# Designing a minibinder for an HTH luxR-type domain-containing protein

The target is an HTH luxR-type domain-containing protein from Gammaproteobacteria.

Target sequence: MGNESQVITIEIIIEQYGAALWRLATTMEFDRTKCEDLYQNMLIAIWQALPKLREQIHLKAYIFRIARNRAISHLAYETNQQDKVTLDFDVPFDANPITELLVQKRQQQLLAAIQALPLGQREVIALYFEGFSYAEIAEVLQISENNVGVRISRAGSKLSEILLP

Starting binder: NGDDDDGDDLAYILASFLKPIAEEILEKAKKEDDEESEEYIESAEELFEEYEEAVEEGESYDTLFRILRKLFELGVEWMRKR

A model of the two together, with the target as the first chain:
Amino acid sequence: MGNESQVITIEIIIEQYGAALWRLATTMEFDRTKCEDLYQNMLIAIWQALPKLREQIHLKAYIFRIARNRAISHLAYETNQQDKVTLDFDVPFDANPITELLVQKRQQQLLAAIQALPLGQREVIALYFEGFSYAEIAEVLQISENNVGVRISRAGSKLSEILLP
Amino acid sequence: NGDDDDGDDLAYILASFLKPIAEEILEKAKKEDDEESEEYIESAEELFEEYEEAVEEGESYDTLFRILRKLFELGVEWMRKR
């Protein structure tokens, strides 16, 4: 039968969205071990939401809302500790194992630049990178489209300062 | 009218990072001779053609980024099947 008639399983979600969810996690959590924990917690939350996911028209947006909400909860705990944000400013080179495929130096430079940005800017970059429209980003983040535009503009300006001297 | 400036920097930067990655994946696939690689190559070359047309037509960096994002996703899927 066709793909739409199949029951959505966590294995299917990992196959289709796993790399994208990992990329989101790396923009939110800089410590490799904690990032792996965040990623696992994202997948657990998505797995627990499977009955509701099967009822969604906008499956990808709903999955990313769950993952983003888990990341926010994760960071609220880490924000209380604060030394993590300070420690990650000098960015570990092996924070993204998926990018070892190809142009690793270039991708590591981009990730490090993103990680230097405020959380609100990191969120919009991560979602924009995954192909979401401004309206979809606004829906995932529960902010206005005007606010999405402002965050994207600020993120672009900051990245230009860091990456395009 | 200047209203495109808000997203142009981000789209430009992301496109600049994605294009060489997509090109490298395509070049790796061209060294293979299996059916999945040939299917990927055909699809990727159609998307690169779309990208080049968008550049020649002066499309926004948002448009260019989104074509390259499709290329990137297609390439990642091909590599995952390796």

All structures and binding effects described here are predicted by computation, not measured.

## L14G, F17Y and F72E

How do these mutations change affinity for the target?

They probably lower it, so the starting binder remains the working design. In helix 1, G14 gives up leucine's contacts with target L110 and Y128, and Y17 loses target L163. In helix 3, E72 leaves target F129. Lost hydrophobic contact is the likely cost.

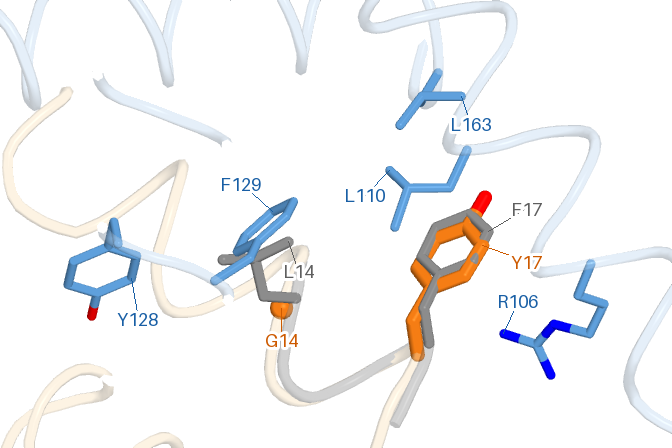
F17Y and L14G near target L110, Y128, F129 and L163, with old side chains gray, new ones orange and target residues blue. In every panel, a dashed line is a polar contact in that particular model; the text counts only contacts that most of the models share.

## I13V, E24L and R69A

Do these mutations make the binder–target association less stable?

Yes, it is predicted to be far less stable, and no reliable bound structure emerges. Binder I13 originally rests against target L159 and S160, and binder E24 against target L102. Alanine cannot reproduce binder R69's salt bridge to target E130, but the damage cannot be assigned to one mutation.

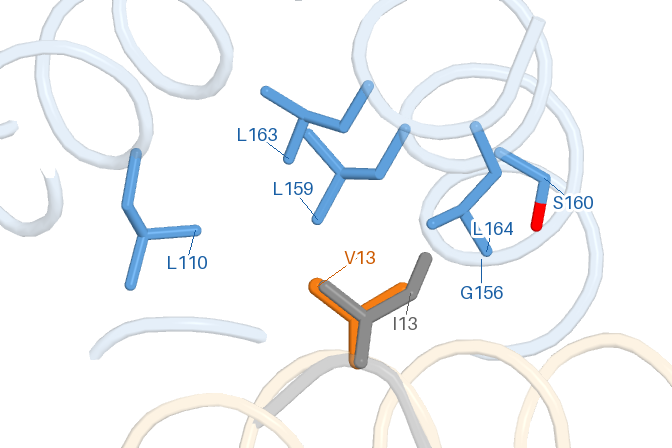
I13V laid onto the earlier pose, near target L159, S160 and L163.

## D6H, Y12L, F17V and M79E

How does this candidate stack up against the working design on binding?

It is predicted to fall behind. Binder L12 loses target L164, V17 keeps only target L110, and E79 abandons target L101 and L102. Smaller or charged side chains probably cover these leucines poorly. Loop residue H6, like the aspartate it replaces, only grazes target S153.

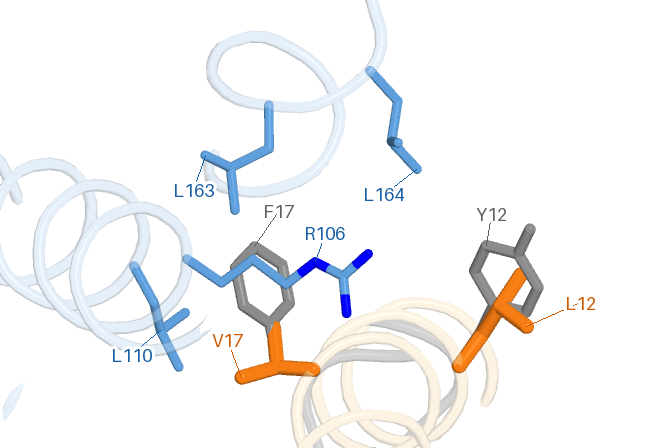
F17V and Y12L near target R106, L110, L163 and L164.

## F17Q, F72Y and V76E

Does this candidate bind the target more tightly than the working design?

Yes, it is predicted to, and it becomes the working design. Binder Y72 stays against target F129 and adds a hydrogen bond to target Q107. Where valine made no lasting contact, binder E76 forms a salt bridge with target R23. Binder Q17 loses target R106 but still reaches L110 and L163. The new polar pairings plausibly help, though no mutation is tested alone.

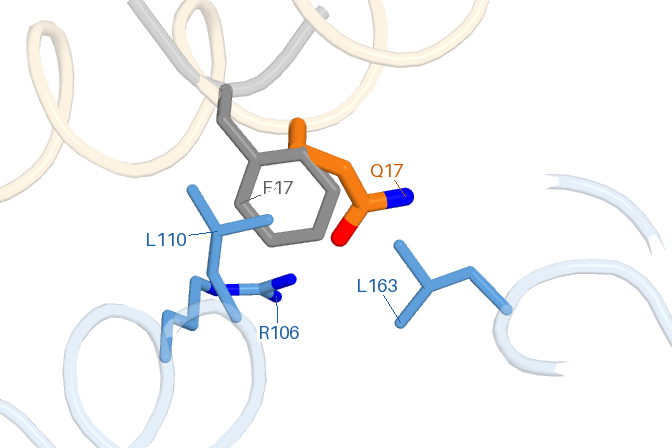
F17Q near target R106, L110 and L163.

## N1S, A11F, P20Y and R80S

What consequence do these mutations have for binding?

Predicted binding becomes much weaker. Binder F11 settles against target Y128, Y20 touches target R106 as proline did, S80 loses arginine's faint contacts, and position 1 stays free. Elsewhere, binder D62 loses its hydrogen bond to target Y128, and binder Y72 leaves target F129. The added rings may disturb the fit, but the contacts do not clearly explain so large a drop.

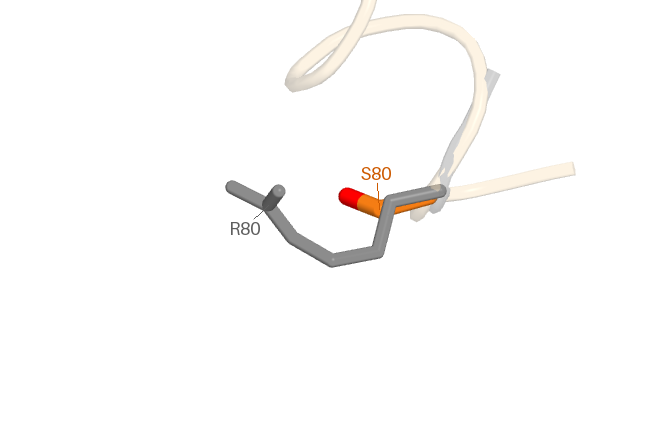
R80S, with the old binder laid onto the new pose and no target residue close enough to draw.

## D6K, L18F, E24H and E73D

How do these mutations change affinity for the target?

They probably lower it. Binder H24 trades a salt bridge with target R106 for a hydrogen bond to target E100. The shorter D73 loses glutamate's bridge to target R23, and K6 makes no lasting contact. Binder F18 adds target L110 to its contact with F129, apparently without making up for the other changes.

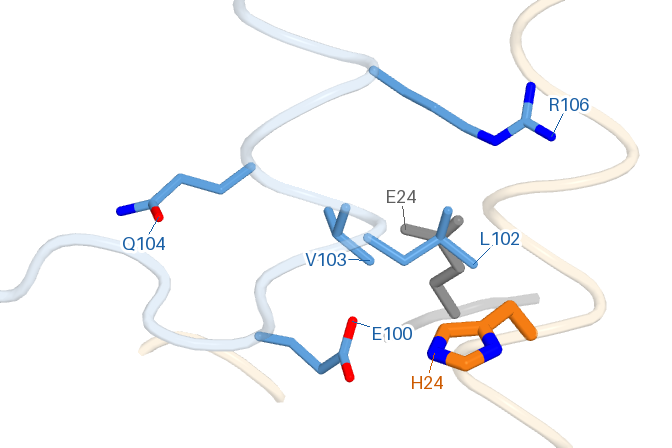
E24H near target E100, L102 and R106.

## N1L, I13V, I21M and R69Y

Do these mutations make the association less stable?

Yes, the modelled association is less stable. Binder V13 loses target S160, perhaps because valine fills less space than isoleucine. Yet binder M21 gains target L110, L1 brushes target V150, and Y69 hydrogen-bonds to target R23 and E130 while staying on F129. With such gains, the contacts explain the decline poorly.

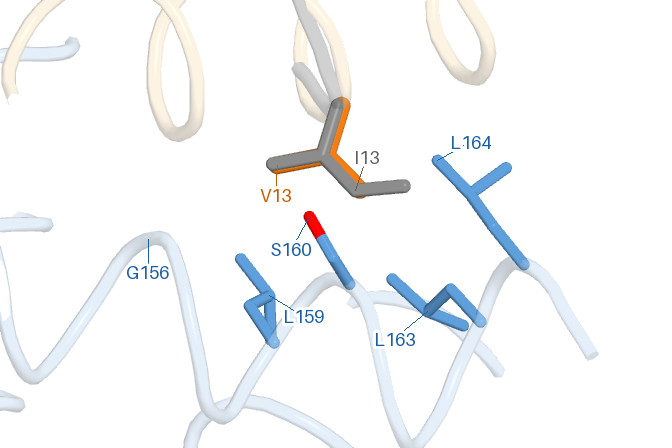
I13V near target L159, S160, L163 and L164.

## E24L, Y40F, D62R and E73K

How does this candidate stack up against the working design on binding?

It comes out ahead in prediction and becomes the working design. Binder E73 paired with target R23 but sat near the like-charged E130. K73 reverses that arrangement, bridging to target E130 and lying against F129. Binder L24 exchanges a salt bridge with target R106 for hydrophobic contact with L102 and V103.

Binder R62 gives up a hydrogen bond to target Y128, and F40, in helix 2, stays off the interface. Elsewhere, binder K28 and R69 gain hydrogen bonds to target T99 and the Y128 backbone, respectively. Better matching at positions 24 and 73 may explain the gain, although E24L also appeared in a much weaker candidate.

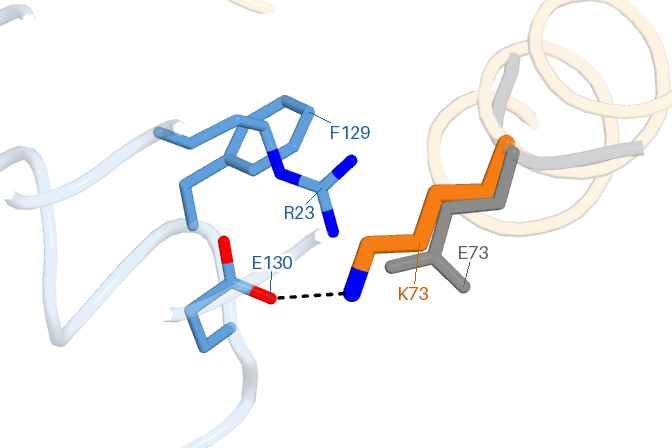
E73K near target R23, F129 and E130.

## L10H, P20W and R62V

Does this candidate bind more tightly than the working design?

No; predicted binding is far weaker, with no dependable placement on the target. Binder L10 normally nestles among target I125, Y128, I152 and G156, a largely nonpolar pocket that may suit histidine badly. Binder P20 and R62 only skim the target, though replacing them could also matter.

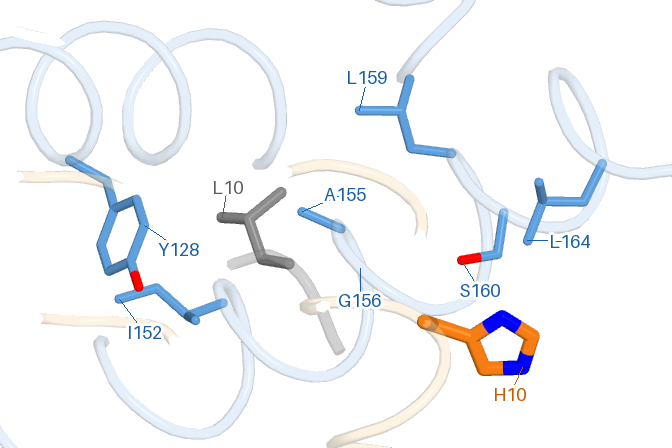
L10H laid onto the earlier pose, near target Y128, I152 and G156.

## A11R, F65P and R69Q

What consequence do these mutations have for binding?

Computed binding becomes much weaker. Binder P65 keeps target Y128 but loses F129, and proline, lacking a backbone NH, may distort helix 3. Binder R11 finds no steady partner. Binder Q69 preserves arginine's contacts and adds a hydrogen bond to the target G131 backbone, making proline the likelier cause.

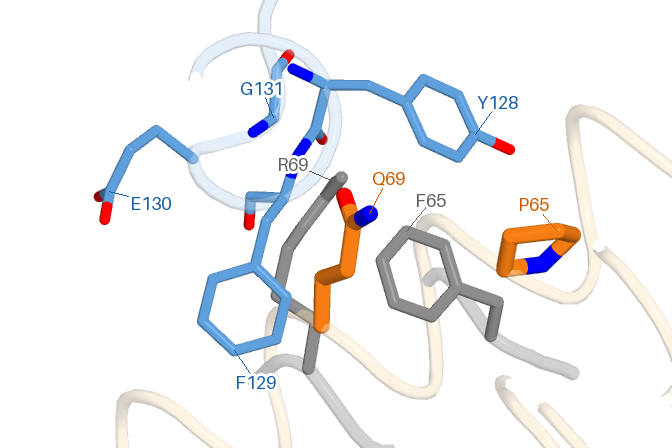
R69Q and F65P near target Y128, F129, E130 and G131.

## D6Q, L10Q and L24Y

How do these mutations change affinity for the target?

They probably lower it sharply, and the complex cannot be modelled reliably. Glutamine puts another polar group where binder L10 fills its pocket, which may be costly to bury. Binder D6's fit against target Y134 and G149, and binder L24's against target L102 and V103, could also suffer.

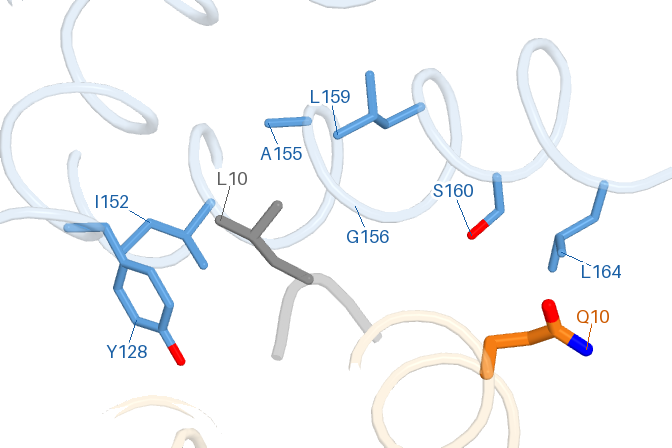
L10Q laid onto the earlier pose, near target Y128, I152 and G156.

## R62H, Y72E and K73I

Do these mutations make the association less stable?

Yes, much less stable in the prediction. Binder E72 loses the hydrogen bond to target Q107, I73 loses the salt bridge to target E130, and both leave target F129. These losses seem to outweigh binder H62's new hydrogen bond to target Y128 and binder R69's renewed bridge to target E130.

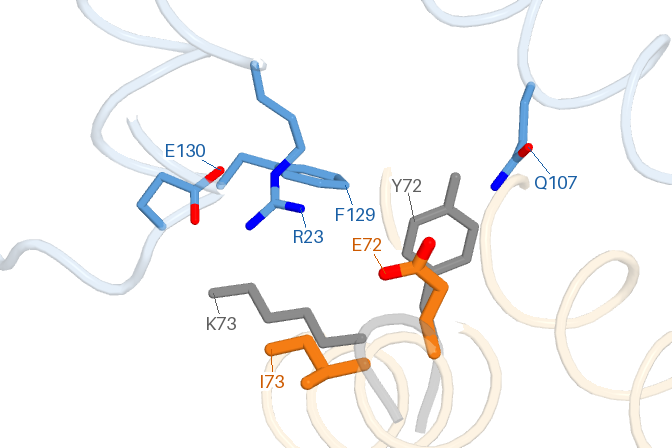
K73I and Y72E near target R23, Q107, F129 and E130.

## L10W, A11L and Q17E

How does this candidate stack up against the working design on binding?

It is predicted to trail far behind. Binder W10 keeps leucine's partners and L11 leans on target Y128, but E17 loses target L110. Binder G7 also loses its backbone hydrogen bond to target Y134, and I13 leaves target L159. Added bulk may nudge helix 1 out of place, and glutamate's charge may be unwelcome beside leucines.

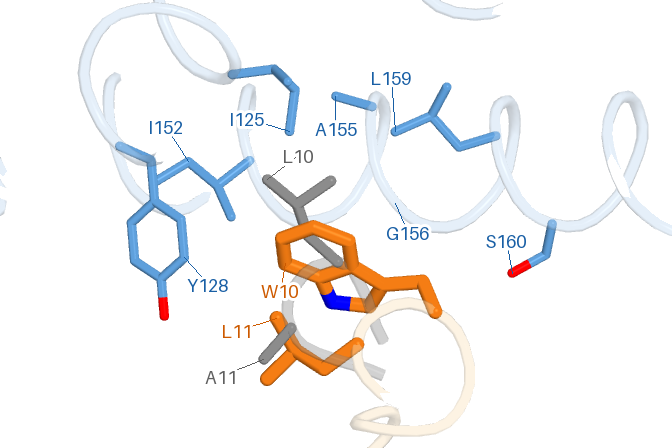
L10W and A11L near target I125, Y128, I152 and G156.

## G7S, R62N, R69A and K73E

Does this candidate bind more tightly than the working design?

No; modelled binding is much weaker, and the binder shifts position. Binder S7 loses the hydrogen bond to target Y134, and A69 loses target Y128 and F129. Binder E73 no longer pairs with target E130, while N62 merely brushes target Q107. Binder E76's bridge to target R23 breaks too. Removing several anchors together probably causes the shift.

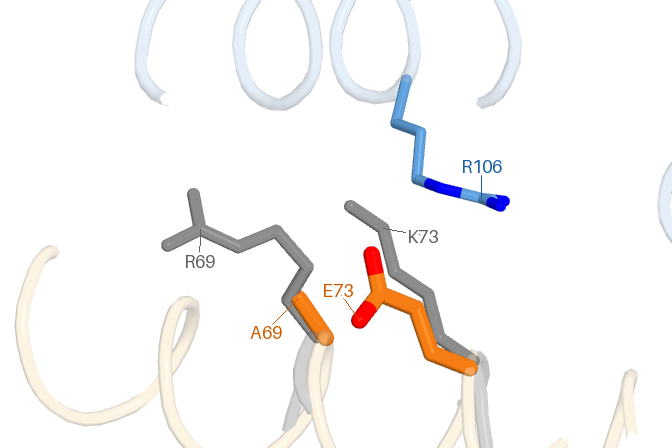
K73E and R69A near target R106, with the old binder laid onto the new pose.

## D6E, L14G, I25M and R69E

What consequence do these mutations have for binding?

Predicted binding becomes far weaker, with no trustworthy bound arrangement. Glycine removes the binder side chain that meets target Y128 and may loosen helix 1, while binder E69 could repel target E130. The longer E6 and M25 may also fit less well against target Y134 and V103, respectively.

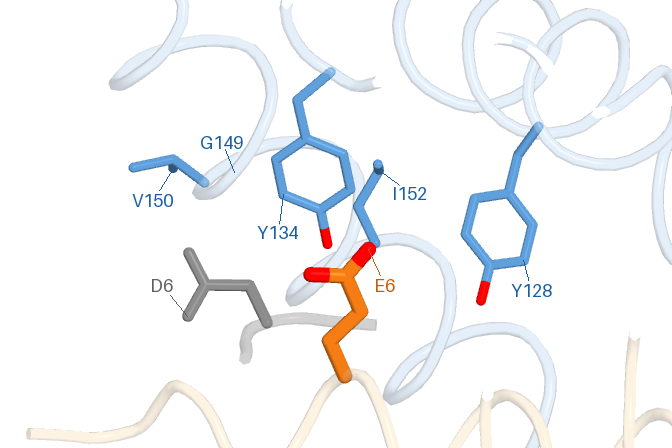
D6E laid onto the earlier pose, near target Y134, G149 and I152.

## The final design

The best design carries F17Q, F72Y and V76E together with E24L, Y40F, D62R and E73K. It is predicted to bind better than the starting binder, with a confidently modelled interface.

Final binder: NGDDDDGDDLAYILASQLKPIAELILEKAKKEDDEESEEFIESAEELFEEYEEAVEEGESYRTLFRILRKLYKLGEEWMRKR

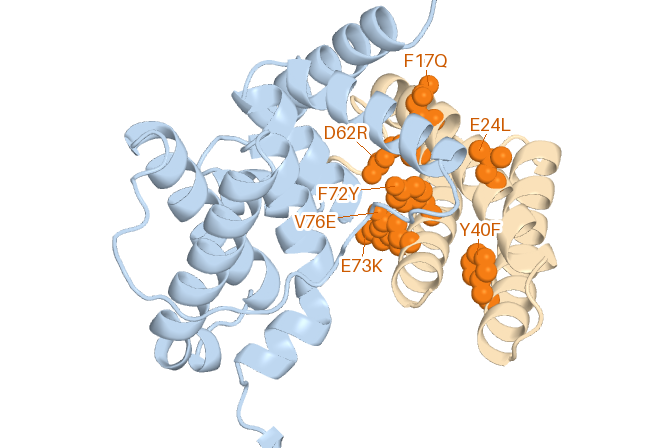
The whole final complex, with the target pale blue, the binder pale orange and side chains that differ from the start as orange spheres.

## What this target wants from a binder

Because every candidate combines mutations, preferences at single positions are inferences.

Along binder helix 1, the predictions favor mid-sized hydrophobic side chains. L10 fills the pocket of target I125, Y128 and I152, and I13 covers target L159, L163 and L164. Binder L14 and L18 meet target Y128 and F129, I21 meets target R106 and Q107, and L24 and I25 meet target V103. At position 17, uncharged glutamine spans target L110 and L163, while binder G7 offers its backbone to target Y134.

Along helix 3, they favor rings and long side chains around target F129: binder F65, R69, Y72 and K73. Polar ends do best with matching partners, with binder R69 bonding to the target Y128 backbone, Y72 to target Q107, K73 to target E130 and E76 to target R23.

The predictions disfavor candidates with polar or oversized residues at binder position 10, larger ones at 11 or 20, valine at 13, glycine at 14, proline at 65, any tested replacement of R69, or glutamate at 72.